# Designing a minibinder for UPF0235 protein FTW19_20665

The site on UPF0235 protein FTW19_20665, from Acidobacteriota, posed an awkward chemical problem. It consisted mostly of loops, with glycine, prolines and small nonpolar residues set among charged ones, so the 80-residue minibinder had to bury a modest hydrophobic surface while accommodating charges and exposed backbone. All structures and outcomes here were predicted by a model, not measured in an experiment.

Target sequence: MRLQQSGEDCLLPVRLHPGARRNAITGEHDGALKIALTAPPVDGKANEALLRYLAEILGVSLNRIELKSGQTSRSKMVLITCIRAEEVAAKLTPATYT

Starting binder: SDNYQKDYSKLKKELIKEANTPEAKEVIKALEAIENFDTFEIFKAKVEELKGKLSPKVVSILNKIIAIFEKIFKEADEEQ

Computed backbone of the complex, before any changes:
């Protein structure tokens, strides 16, 4: 995944697959982290679920995670504040989850 | 993803405009509670339970909304 350090913050590209049977990191595609979520892509539900899922995995409070772009697209850019890209990469590696 | 959001928003606005009975409002509450496939199945069951008390216009809109959600969840299954 193509993580970008922006000052003290990290930008994470995501490719979202909403409406899945379970939440999971399913791999990488074209530099983006592939994330499956059970939430449907309507009423902002998938976006809310994405930020909550990332906060859980990274062990950070939800207010440190912001959707920067892609509100209506499967291709999204997520900002995580006050974190190193190295830490994000270590916590989001698919081999860390079963 | 883009097509589903626009189509759904339009249908939901139309549904809310046409929903003048307690039964229609109950169905809207169930619609807004959809968080995954299981809660979508609960919503469908609620629509079926109340169908005889809903206007034909409301039922028509709900069938279109159901079709959108069925397509969403079917496509996600095919990607897994």

## S1D + Q5Y + K74G

In the starting binder, Gln5 rested against the target's Pro41 and Thr72, Ser1 grazed its Arg74, and Lys74 had no lasting contact. Together, these replacements were predicted to be very detrimental to binding. Asp1 hydrogen-bonded to the backbone of target Arg74, while Tyr5 kept Thr72 but lost Pro41. That loss may have mattered, and glycine may have destabilized helix 4.

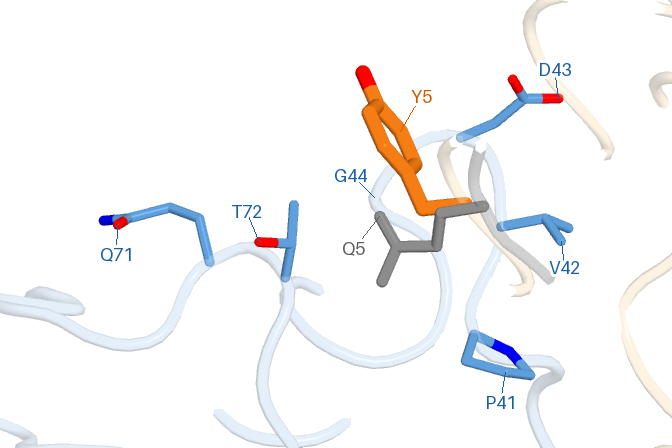
Q5Y near target Pro41 and Thr72, with the old side chain gray, the new one orange and target residues blue. Each close-up shows one of several predicted models, with close polar atoms joined by dashes; the text follows the consensus of the predictions, so the two can differ.

## Q5H + I72R

Binder Gln5 and Ile72 both leaned on target Pro41. This pair left a much weaker predicted binder. The candidate could not be placed reliably, perhaps because a charged arginine suited the nonpolar proline ring poorly.

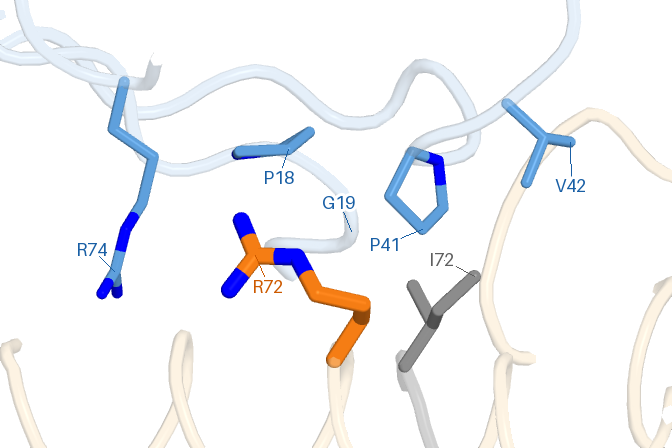
I72R with target Gly19, Pro41 and Arg74.

## D2N

Binder Asp2 only brushed target Thr72. No real effect on affinity was expected from replacing it, and the starting design stayed. Asn2 found no steady partner, suggesting a dispensable contact, while binder Gln5 shifted from target Pro41 and Thr72 to Val42 and the Asp43 backbone.

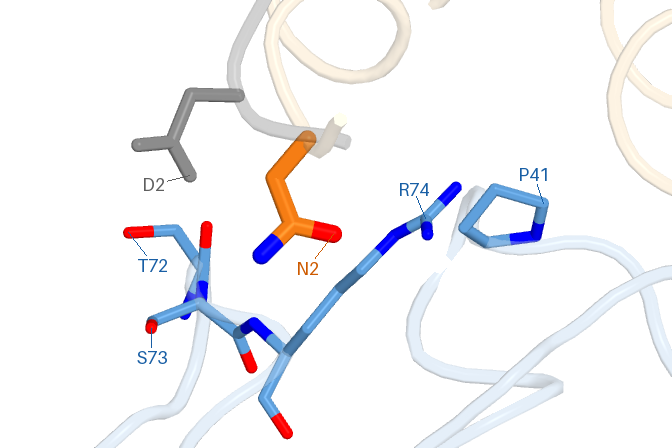
D2N near target Thr72, Ser73 and Arg74.

## E35D

Glu35, in a binder loop, formed a salt bridge with target Lys45. Shortening it was predicted to benefit binding, and this became the best design so far. Asp35 kept the bridge, possibly holding it with less loss of side-chain freedom.

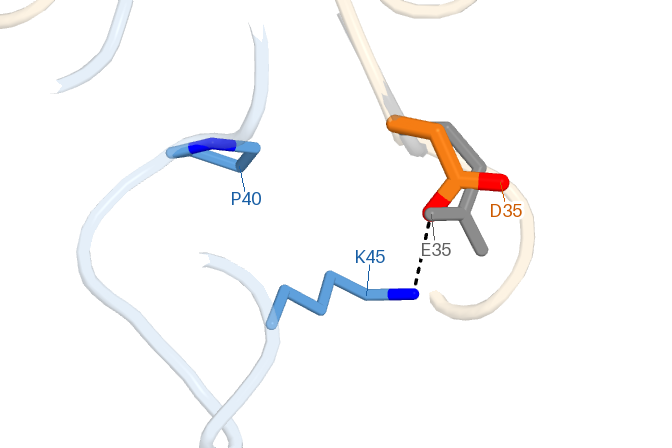
E35D beside target Pro40 and Lys45.

## Q5F + F37L + D77E

Binder Gln5 now skimmed target Pro41, Val42 and Gly44, while Phe37 lay against target Arg21 and Asp77 paired with its charge. The replacements left the binder weaker in the prediction and were dropped. Phe5 settled on target Thr72, and Leu37 and Glu77 scarcely reached Arg21. A looser hold on that arginine was a plausible cause.

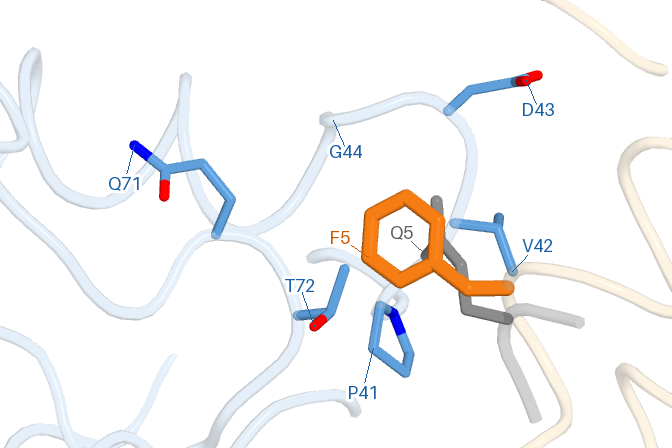
Q5F with target Pro41, Val42 and Thr72.

## S1A + D35R + F73L

Binder Ser1 had no stable partner, Asp35 bridged to target Lys45, and Phe73 covered target Gly19. The expected effect on affinity was severely detrimental. No trustworthy complex emerged. Arginine facing Lys45 could have turned attraction into repulsion, although losing the ring over Gly19 may also have contributed.

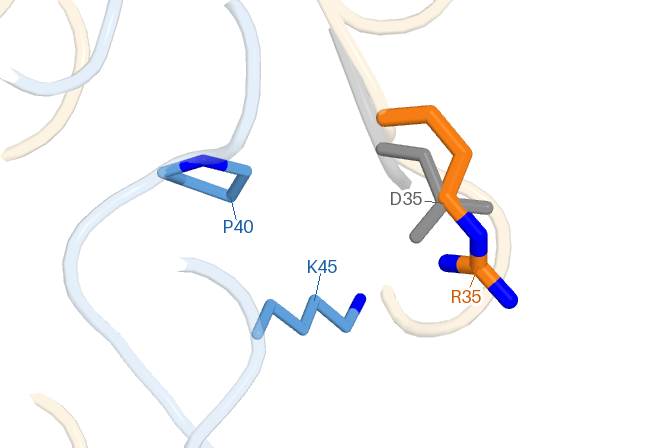
D35R beside target Pro40 and Lys45.

## F73W

This candidate enlarged only binder Phe73, the ring over target Gly19. It was predicted to harm binding greatly. Trp73 still covered Gly19 and added a hydrogen bond to its backbone, so the contacts did not explain the loss.

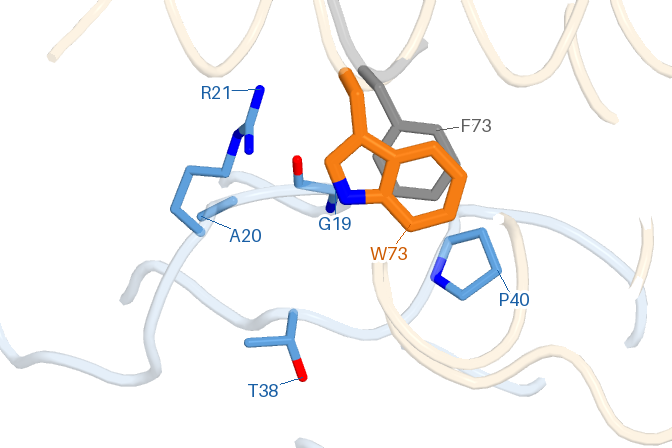
F73W with target Gly19, Arg21 and Pro40.

## F69I + I72Y

On binder helix 4, Phe69 sat against target Pro40 and Val42, and Ile72 against Pro41. Replacing both gave a far weaker modelled binder. Its placement was uncertain, but moving the aromatic bulk along the helix plausibly spoiled the fit around the prolines.

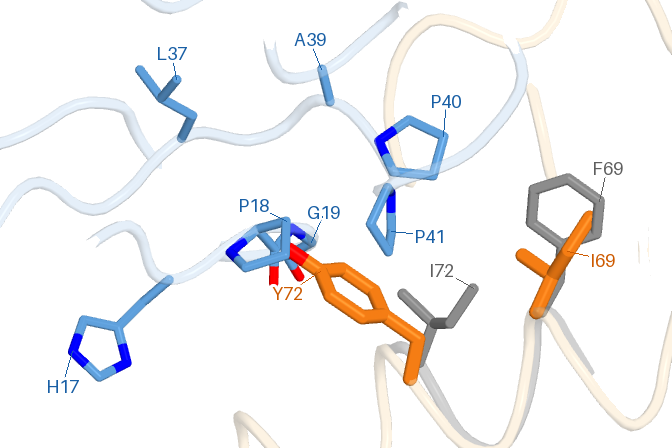
F69I + I72Y laid onto the earlier design's pose, near target Gly19, Pro40 and Pro41.

## Q5A + Y8H

Binder Gln5 lightly touched target Pro41, Val42 and Gly44, while Tyr8 lay against Val42 and Asp43 and hydrogen-bonded to the latter. The computed effect on affinity was beneficial, and both replacements were carried forward. Ala5 grazed Pro41 and Val42, and His8 retained only Val42. Smaller side chains may have let helix 1 sit more comfortably, though neither could be credited alone.

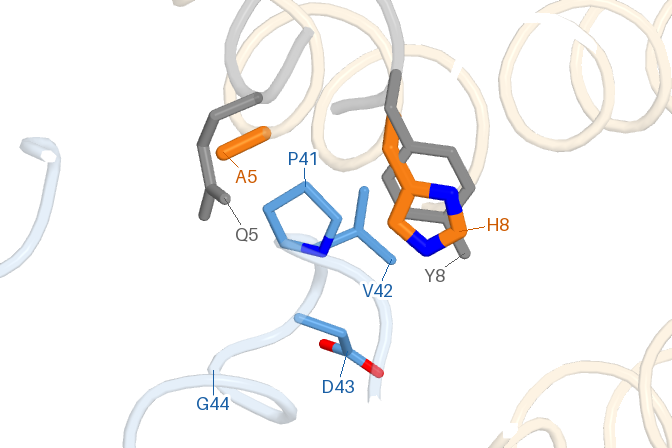
Q5A + Y8H facing target Pro41, Val42 and Asp43.

## I68L

Binder Ile68 made no persistent contact with the target. Leucine was predicted to be neutral for binding and was not kept. It too stayed off the target, probably explaining the tolerance. Elsewhere, binder Tyr4 met target Pro41 and Glu75 paired with target Arg74, while Asp35 lost a backbone hydrogen bond to target Thr38.

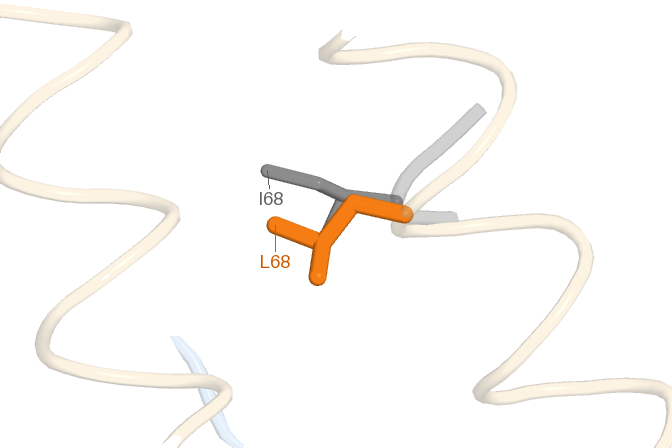
I68L, with no target residue close enough to be drawn.

## D35E + F37R + F73W

Binder Asp35 held target Lys45 by a salt bridge, and Thr38 and Ala39 by backbone hydrogen bonds. Phe37 now just brushed target Arg21, and Phe73 covered Gly19. The combination made a stronger predicted binder, which became the best design so far.

Arg37 hydrogen-bonded to the Gly19 backbone and lay against Arg21 despite their like charges, as flat guanidinium groups can. Trp73 spanned Gly19 and Pro40, and binder Glu75 paired with target Arg74. These gains apparently outweighed a loosened loop, where Glu35 kept only glancing contacts and Ile34 lost its backbone hydrogen bond to Lys45. Since F73W alone had fared badly, its effect seemed to depend on the surrounding replacements.

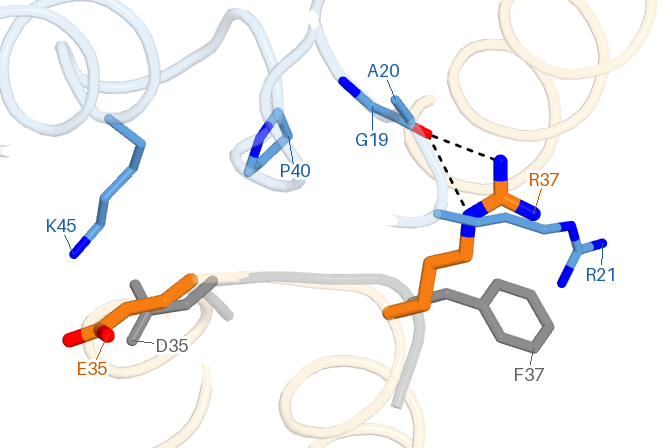
D35E + F37R with target Gly19, Arg21, Pro40 and Lys45.

## A5G + R37A + I72V

Binder Ala5 grazed target Pro41 and Val42, Arg37 engaged Gly19 and Arg21, and Ile72 rested on Pro41. The predicted effect of trimming all three was a large loss of affinity. No dependable arrangement was found. Alanine could not have supplied arginine's side-chain contacts, and glycine may have loosened helix 1.

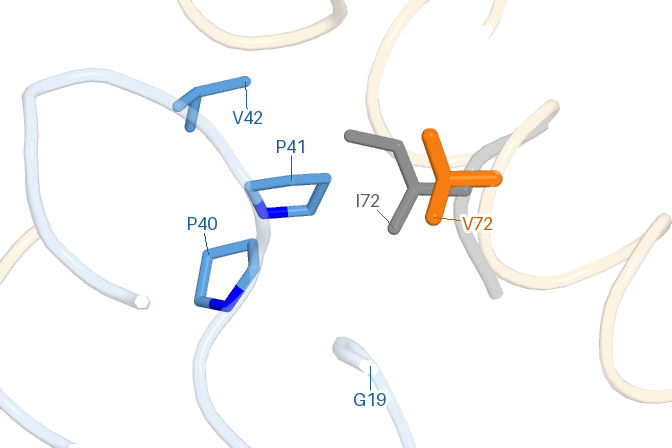
I72V laid onto the earlier design's pose, near target Pro40, Pro41 and Val42.

## A5H + R37I + I72V

The same binder residues changed here: Ala5 and Ile72 by target Pro41, and Arg37 at Gly19 and Arg21. This set was predicted to be highly detrimental to binding. His5 reached target Thr72, and Val72 kept Pro41, joined by Tyr4. Ile37, however, had no steady partner, and binder Asn36 left target Thr38. Losing Arg37 was a likely factor in both candidates, but they also shared I72V.

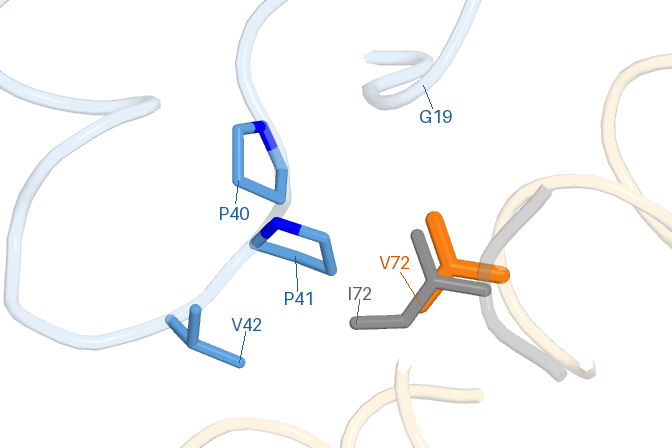
I72V with target Gly19, Pro40 and Pro41.

## Y4F + E35K

Binder Tyr4 skimmed target Pro41 and Val42, as Glu35 did Thr38, Ala39 and Pro40. The pair left an about equally good binder in the model and was not adopted. Phe4 settled against Pro41, Lys35 remained peripheral, and binder Glu79 gained a hydrogen bond to target His17. Charge reversal was probably tolerable because position 35 no longer bridged to Lys45.

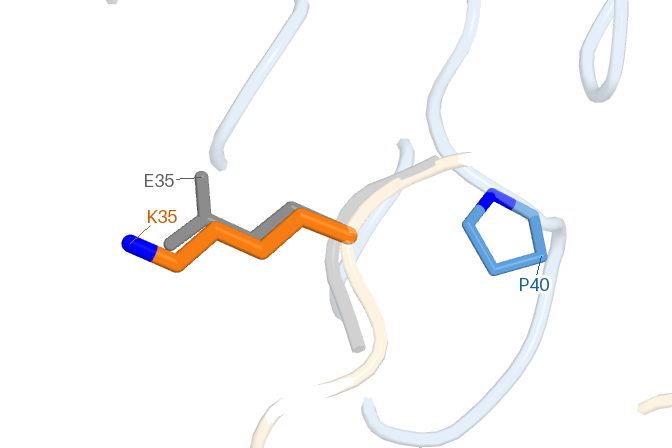
E35K near target Pro40.

## H8R

Binder His8 lay against target Val42. The expected effect of arginine on affinity was strongly detrimental. Arg8 kept Val42 and paired with target Asp43, but the bridges from binder Lys12 to Asp43 and Glu75 to Arg74 disappeared. The new charge seemed to compete with an existing partner.

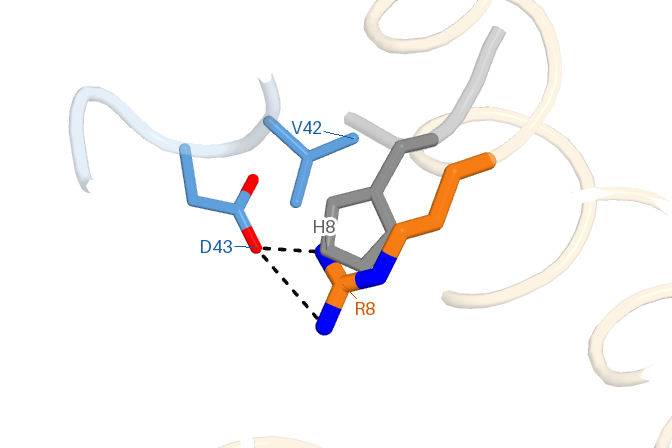
H8R beside target Val42 and Asp43.

## I34L

Binder Ile34 made only slight contact with target Pro40 and Lys45. Its replacement was predicted to be neutral for binding and was not retained. Leu34 touched them just as lightly, suggesting that branching mattered little here, while binder Glu79 gained a hydrogen bond to target His17.

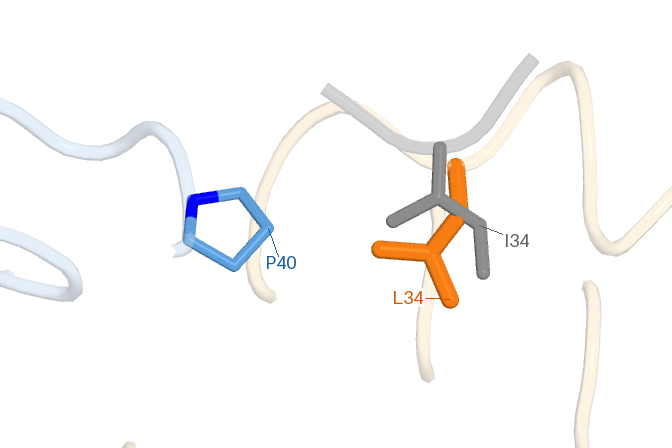
I34L near target Pro40.

## The final design: Q5A + Y8H + F37R + F73W

The overall best came from D35E + F37R + F73W, which retained Q5A + Y8H and restored the original Glu35. It was predicted to bind far better than the start, with a confidently modelled interface.

Final binder: SDNYAKDHSKLKKELIKEANTPEAKEVIKALEAIENRDTFEIFKAKVEELKGKLSPKVVSILNKIIAIFEKIWKEADEEQ

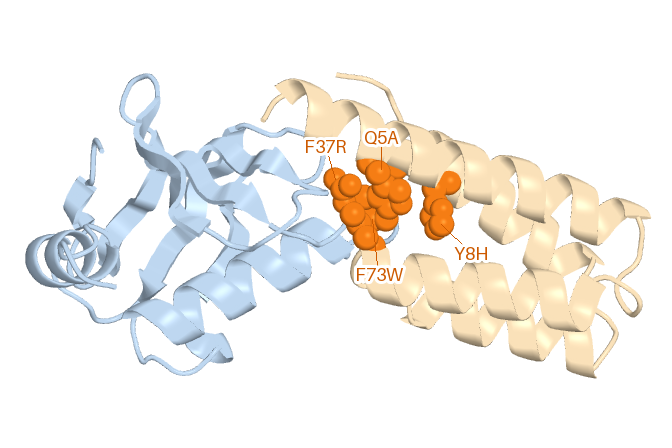
The whole final complex, with the target pale blue, the binder pale orange and side chains that differ from the start as orange spheres.

## What this target wants

The predictions favored nonpolar cover for target Gly19 and Pro40 to Val42, supplied by binder Phe69, Ile72, Ala76 and an aromatic at 73. Tryptophan there succeeded only in a design that also had Arg37 reaching the Gly19 backbone and Arg21. On helix 1, compact Ala5 with His8 was preferred.

Around this center, the favored design paired binder Lys12 with target Asp43, Asp77 with Arg21, and Glu75 and Glu79 with Arg74. Binder Asn36 rested on target Thr38, and the Glu32 backbone held Lys45. Aspartate at 35 helped while that position bridged to Lys45.

The predictions disfavored arginine at binder position 8. They also went against aromatics or glycine at 5, aliphatic residues at 37, and every replacement tried at 69 or 72, although all of those came in combination with other changes.